Reshaping a nanobody against a DUF2493 protein

Our target is a DUF2493 domain-containing protein from a marine sediment metagenome, possibly just one domain of it.

Its sequence is: MKVIIAGSRQIMNYQLVSAVISNTLSKYNIQITEIVSGCAGGVDTLGEQWALEHGVKVEPFPALWDDITVPNALIRTNKFGKQYNARAGFQRNEKMAQYGDVLIAVWDGESRGTRDMIKAAKSKNLAVYVYNTSIGG

We start from this nanobody: QVQLQESGGGLVQAGGSLRLSCAASGTISNIRYMGWYRQAPGKEREFVATISSDGRIFYADSVKGRFTISRDNAKNTVYLQMNSLKPEDTAVYYCAVFLTGRPSEIYWGQGTQVTVSS

The site on the target spans a helix bearing Thr45, Glu48, Gln49, Leu52 and Glu53, a strand with flanking loops from Lys57 to Pro62, and a loop around Cys39. Numbering is sequential along each chain, with no antibody scheme. All the structures and outcomes here are computed, and none is measured. Each round alters the best sequence so far, our working design, and is compared with it.

We begin with Ser104→Asn in CDR3, and computed binding goes up. Serine hydrogen-bonds to target Glu59 and the Val58 backbone. Asparagine keeps both partners and adds packing and a backbone hydrogen bond with target Lys57. That wider reach may outweigh the loss of binder Arg102's contacts with target Glu59, Pro60 and Phe61. We keep Asn104.

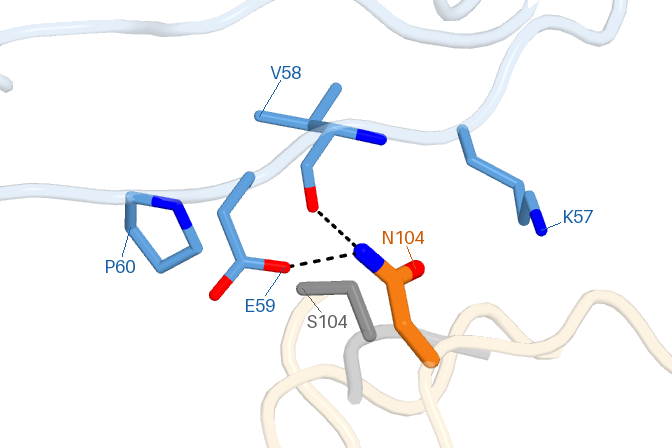
Ser104→Asn beside target Lys57, Val58 and Glu59, with the old side chain gray, the new one orange and target residues blue. In every panel, a dashed line is a polar contact in that particular model; a bond that most other predictions lack is treated as absent in the text.

Round two pairs Arg32→Leu in CDR1 with Thr50→Ser in CDR2, and it ranks worse. Leucine lies against target Val58 and Pro60 but cannot make arginine's salt bridge to Glu48, while serine touches target Leu52 as threonine does. The missing polar link is a plausible cause, and we keep neither substitution.

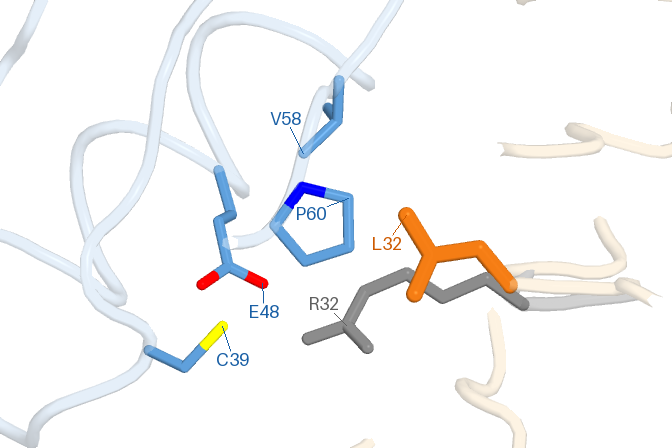
Arg32→Leu near target Glu48, Val58 and Pro60.

Next comes Arg56→Asp in CDR2, which is expected to be a far weaker binder. Arginine forms a salt bridge with target Glu48, whereas aspartate finds no lasting partner. It is shorter and shares the glutamate's negative charge, which probably explains the drop. Arg56 stays.

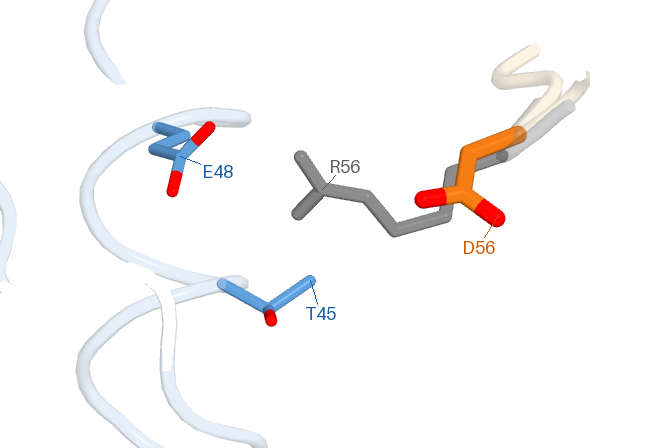
Arg56→Asp with target Thr45 and Glu48.

With Phe58→Val in CDR2 and Ile106→Thr in CDR3, computed binding goes down sharply. In the working design, the phenyl ring covers target Gln49 and Leu52, and isoleucine rests on target Val56 and Lys57. Both replacements offer less hydrophobic surface, but the variant cannot be placed reliably, so its contacts are unknown.

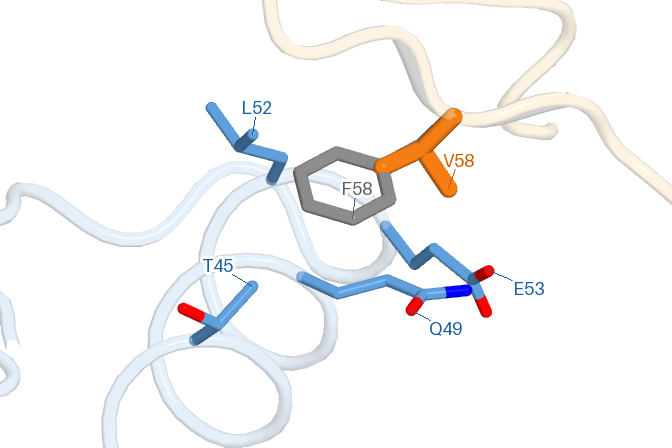
Phe58→Val, overlaid on the earlier pose, near target Gln49 and Leu52.

Round five combines Arg56→Leu with Phe98→Thr in CDR3 and comes out far behind in the prediction. Leucine lacks the charge that pairs with target Glu48, and threonine lacks the ring that meets target Leu52. No dependable complex emerges. Given round three, losing the arginine may be part of the reason.

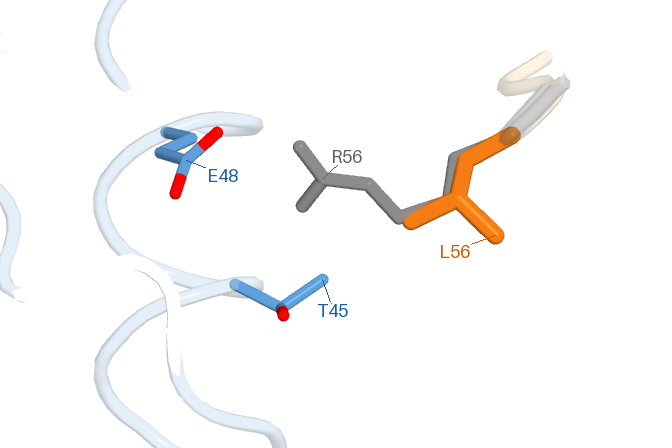
Arg56→Leu, set on the earlier pose, beside target Thr45 and Glu48.

Tyr33→Pro in CDR1, together with Thr50→Leu, ranks far worse. Tyrosine hydrogen-bonds to target Glu48 and touches Leu52 and Val58, and threonine also meets that leucine. The new arrangement is uncertain, but proline removes the ring and hydroxyl and constrains the backbone, while a bulkier residue at 50 might crowd the interface.

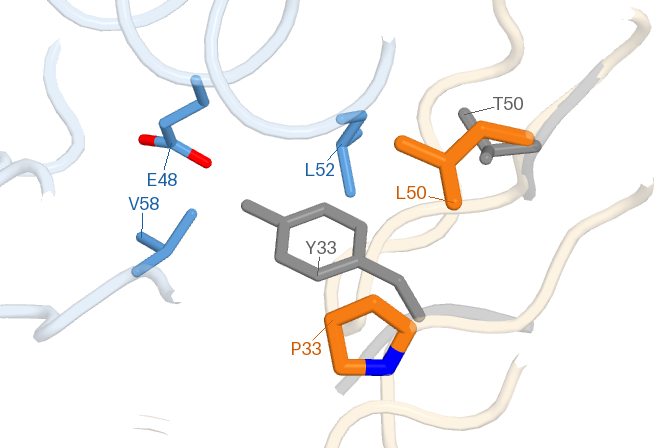
Tyr33→Pro and Thr50→Leu on the earlier pose, with target Glu48, Leu52 and Val58.

Now take Tyr33→Phe with Phe58→Tyr. This pair underperforms badly in silico. One ring loses the hydroxyl that bonds to target Glu48, and the other, which sits against target Gln49 and Leu52, gains one. With no trustworthy model of the complex, we cannot say which matters more.

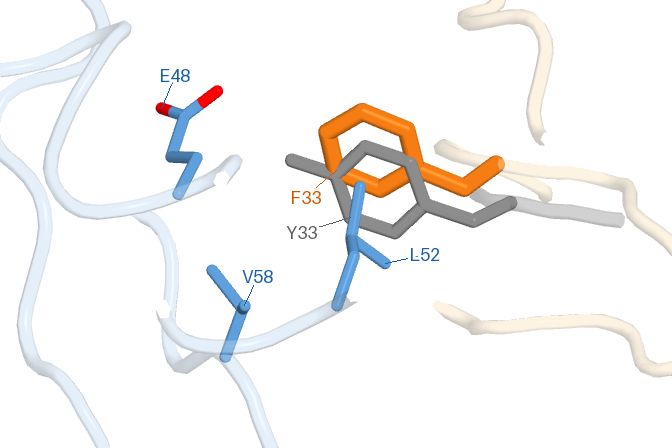
Tyr33→Phe alongside target Glu48, Leu52 and Val58.

Round eight, Phe58→Asn with Phe98→Ile, is expected to give a much weaker binder. Both original rings touch target Leu52, and the first also meets Gln49. A small amide and a branched aliphatic chain may cover this helix less well, though the prediction leaves their placement unresolved.

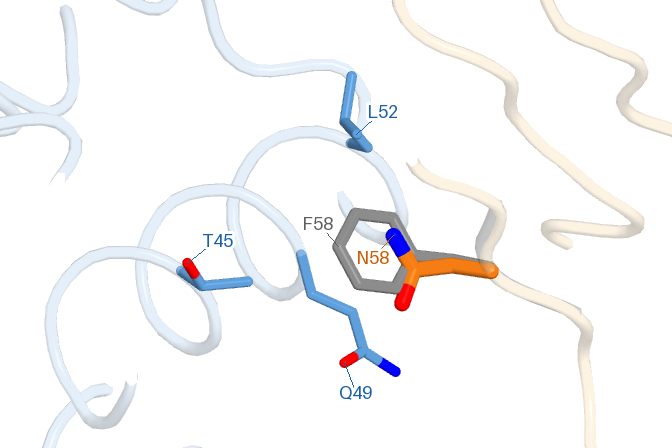
Phe58→Asn, superimposed on the earlier pose, near target Thr45, Gln49 and Leu52.

For Tyr33→Trp with Phe58→Thr, computed binding falls steeply, and no clear binding mode appears. Tryptophan is bulkier than tyrosine and has no hydroxyl for target Glu48, while threonine offers target Gln49 and Leu52 much less surface. Either could be responsible. Our working design still carries only Ser104→Asn.

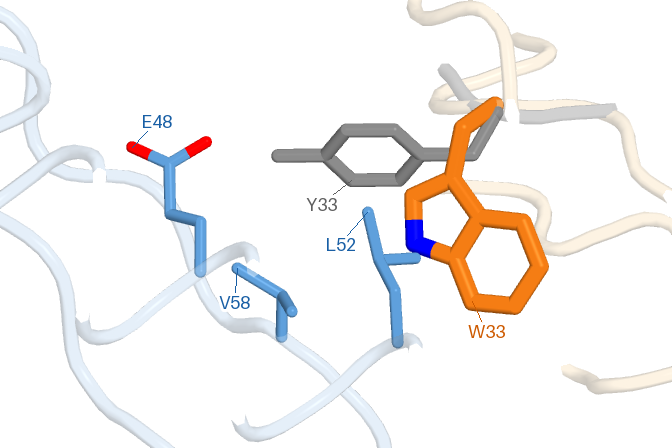
Tyr33→Trp on the earlier pose, facing target Glu48, Leu52 and Val58.

Round ten brings Arg32→Tyr and, in CDR3, Leu99→Ala, and it comes out ahead in the prediction. Arginine has a salt bridge to target Glu48 and touches Pro60. Tyrosine hydrogen-bonds to that glutamate and lies against target Glu48, Val58 and Pro60, so it may succeed by combining a polar link with broader packing. Neither residue at binder position 99 makes a persistent contact, though an indirect effect is possible. Both substitutions go forward.

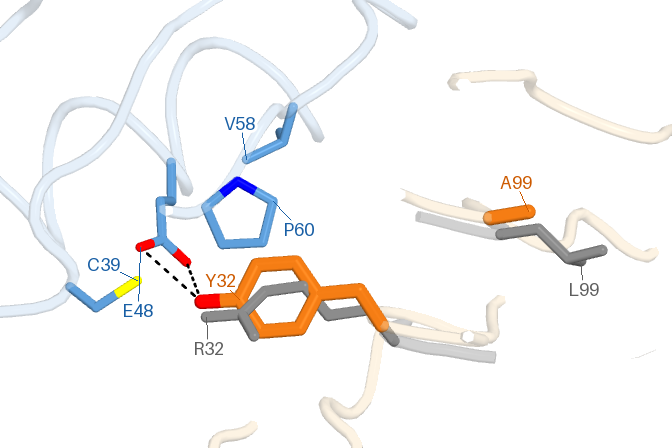
Arg32→Tyr and Leu99→Ala, with target Glu48, Val58 and Pro60.

Within CDR3, Arg102→Phe plus Asn104→Arg ranks far worse. The original arginine only grazes target Glu59 and Tyr99, but asparagine hydrogen-bonds to target Glu34, Lys57 and Glu59. A long side chain may not fit that network, although the variant's position is too uncertain to tell. We discard the pair.

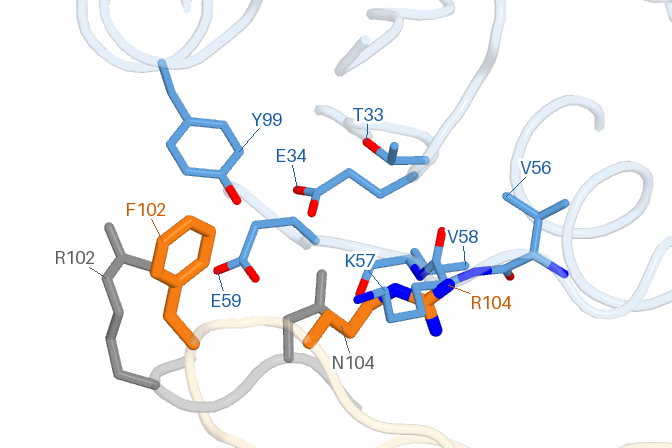
Arg102→Phe and Asn104→Arg, overlaid on the earlier pose, near target Glu34, Lys57, Glu59 and Tyr99.

In round twelve, Ile57→Leu in CDR2 and the reversal Asn104→Ser outperform the working design in silico. Serine gives up target Glu34 but hydrogen-bonds to Lys57, Val58 and Glu59, largely through backbone atoms. Binder position 57 has no stable contact before or after, yet its neighbour Arg56 now reaches target Cys39 and Thr45. Since asparagine ranks better in round one, the gain may reflect the changed surroundings or an adjustment in CDR2. We keep both.

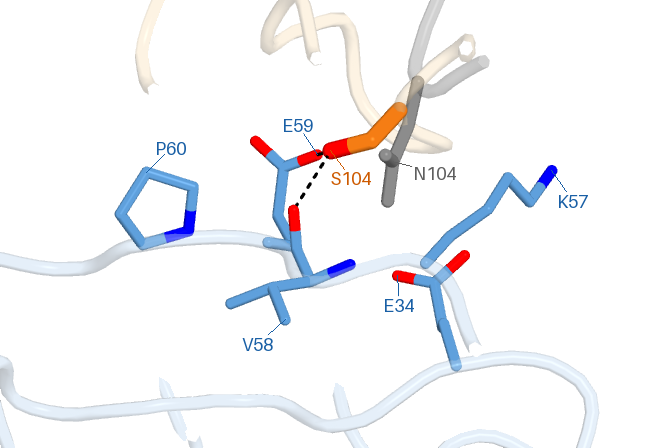
Asn104→Ser beside target Glu34, Lys57, Val58 and Glu59.

Tyr33→Gln with Phe98→Tyr is expected to be a weaker binder. Glutamine still touches target Leu52 but loses the hydrogen bond to Glu48 and the packing against Glu48 and Val58. The new tyrosine keeps target Leu52 and Lys57 and adds Val58, apparently too little to compensate. Neither is retained.

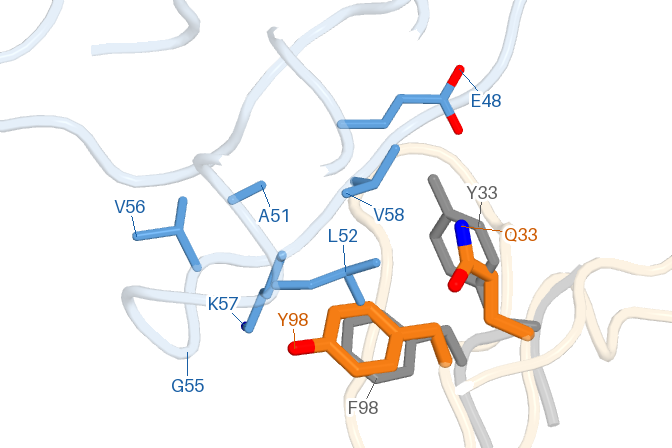
Tyr33→Gln and Phe98→Tyr among target Glu48, Leu52, Lys57 and Val58.

Round fourteen joins Tyr33→Phe to Phe58→Leu and comes out far behind in the prediction, without a credible docking arrangement. Gone are the hydroxyl that bonds to target Glu48 and a ring that by now spans target Thr45, Glu48, Gln49 and Leu52. Hydrophobicity alone seems insufficient for this pair of positions.

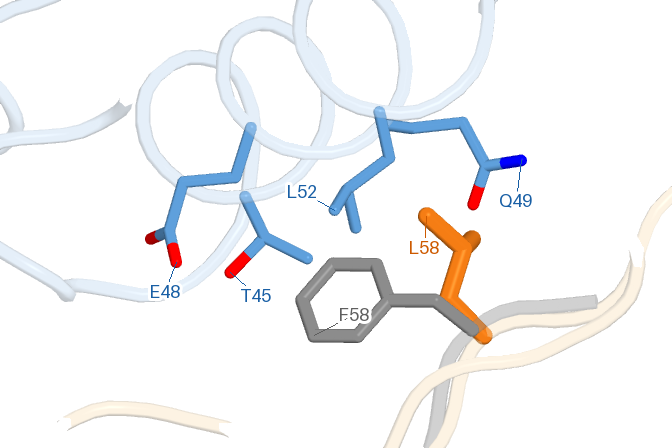
Phe58→Leu on the earlier pose, with target Thr45, Glu48, Gln49 and Leu52.

With Tyr59→Arg in CDR2 and Gly101→Asp in CDR3, computed binding goes down. The original residues make backbone hydrogen bonds to target Gln49 and Glu59, respectively, and neither replacement holds a contact. Binder Arg56 also lets go of target Cys39 and Thr45, which suggests that the loops shift. The working design stands.

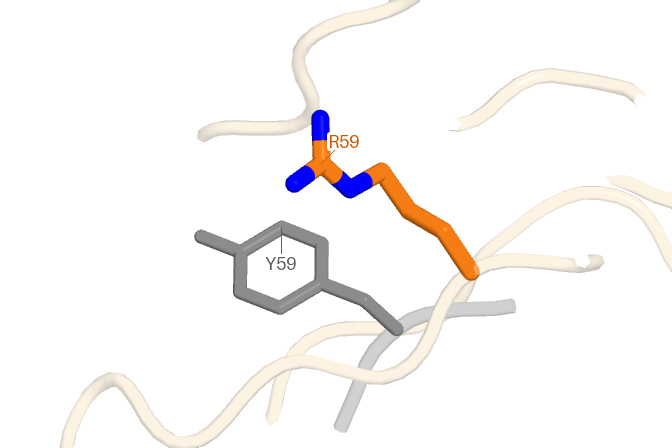
Tyr59→Arg, with no target residue near enough to draw.

Round sixteen, Phe98→Arg with Thr100→Gly in CDR3, ranks better. Phenylalanine touches target Leu52 and Lys57. Arginine leaves the leucine, stays against the lysine despite their like charges, and hydrogen-bonds to the target's Val58 backbone. Glycine gives up threonine's contact with target Pro60, which binder Tyr33 picks up, and binder Tyr32 reaches target Pro62. The new bond and a more flexible loop may offset some lost contact with target Leu52 and Glu53. We adopt both without knowing their separate shares.

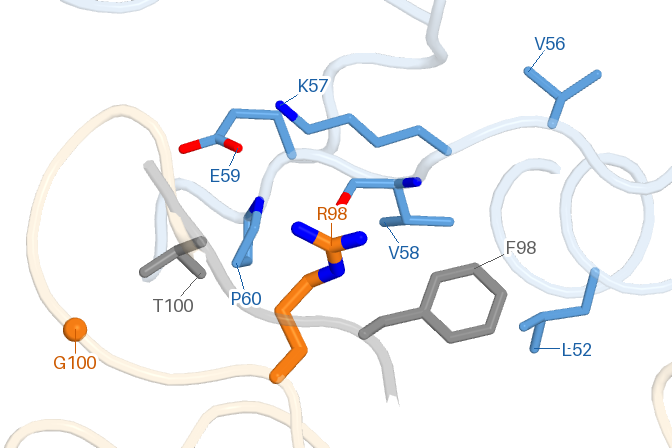
Phe98→Arg and Thr100→Gly near target Leu52, Lys57, Val58 and Pro60.

Phe58→Lys with Arg102→Ile underperforms heavily in silico. A flexible, charged chain replaces the ring on the target helix, and isoleucine replaces an arginine that now bonds to the target's Pro60 backbone and touches Phe61. Both patches may suffer, but the modelled complex is too doubtful to show how. We keep neither.

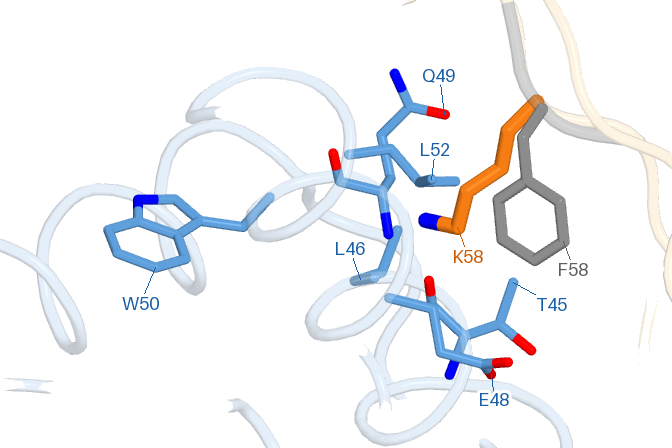
Phe58→Lys, set on the earlier pose, near target Thr45, Glu48, Gln49 and Leu52.

Round eighteen pairs Tyr59→Phe with Pro103→Gly in CDR3, and computed binding drops a long way. Phenylalanine preserves the backbone bond to target Gln49, and both proline and glycine merely brush the target, so direct contacts explain little. Binder Ser104 does lose its bonds to target Glu59, even as binder Arg98 gains a salt bridge there. Perhaps proline holds the loop in shape.

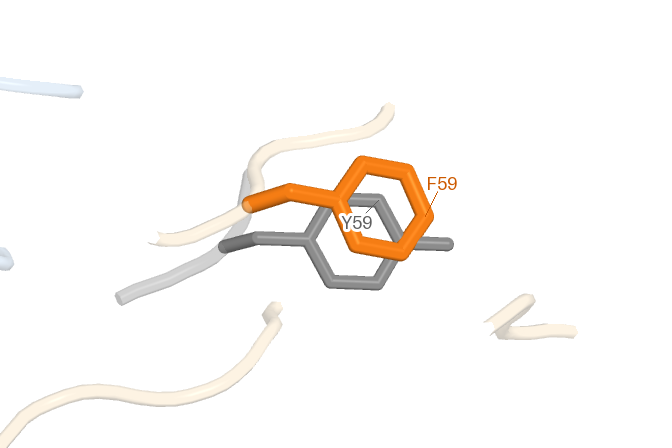
Tyr59→Phe, with no target residue within drawing range.

The best design overall is therefore the one from round sixteen, carrying Arg32→Tyr, Ile57→Leu, Phe98→Arg, Leu99→Ala and Thr100→Gly. It ranks far better than the start, and its interface is predicted with confidence.

Here is its sequence: QVQLQESGGGLVQAGGSLRLSCAASGTISNIYYMGWYRQAPGKEREFVATISSDGRLFYADSVKGRFTISRDNAKNTVYLQMNSLKPEDTAVYYCAVRAGGRPSEIYWGQGTQVTVSS

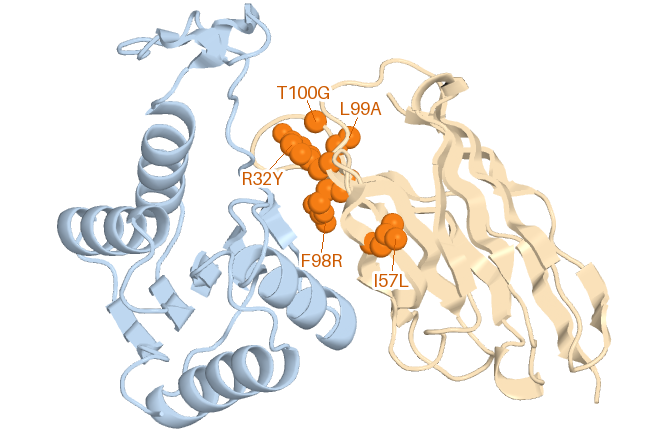
The whole final complex, with the target pale blue, the binder pale orange and side chains that differ from the start as orange spheres.

So what does this target want? On its helix, the predictions favor polar partners for Glu48 and aromatic cover for Leu52. The binder supplies a positive charge at Arg56, a ring with a hydroxyl at Tyr33, and phenyl rings at Phe58 and framework Phe47. Arg56 has the cleanest evidence. Every variant altering Tyr33 or Phe58 ranks worse, though always with a second substitution present.

Along the target's strand and its flanking loops, the predictions favor backbone hydrogen bonds and packing on the prolines. For the binder, that means tyrosine at 32, long hydrogen-bond donors at Arg98 and Arg102, and a small polar serine or asparagine at 104, in a loop with Ala99, Gly100, Gly101 and Pro103. They argue against an acid at 56 and against replacing the rings at 33 and 58, and, more tentatively, against a bulky residue at 104 or glycine at 103.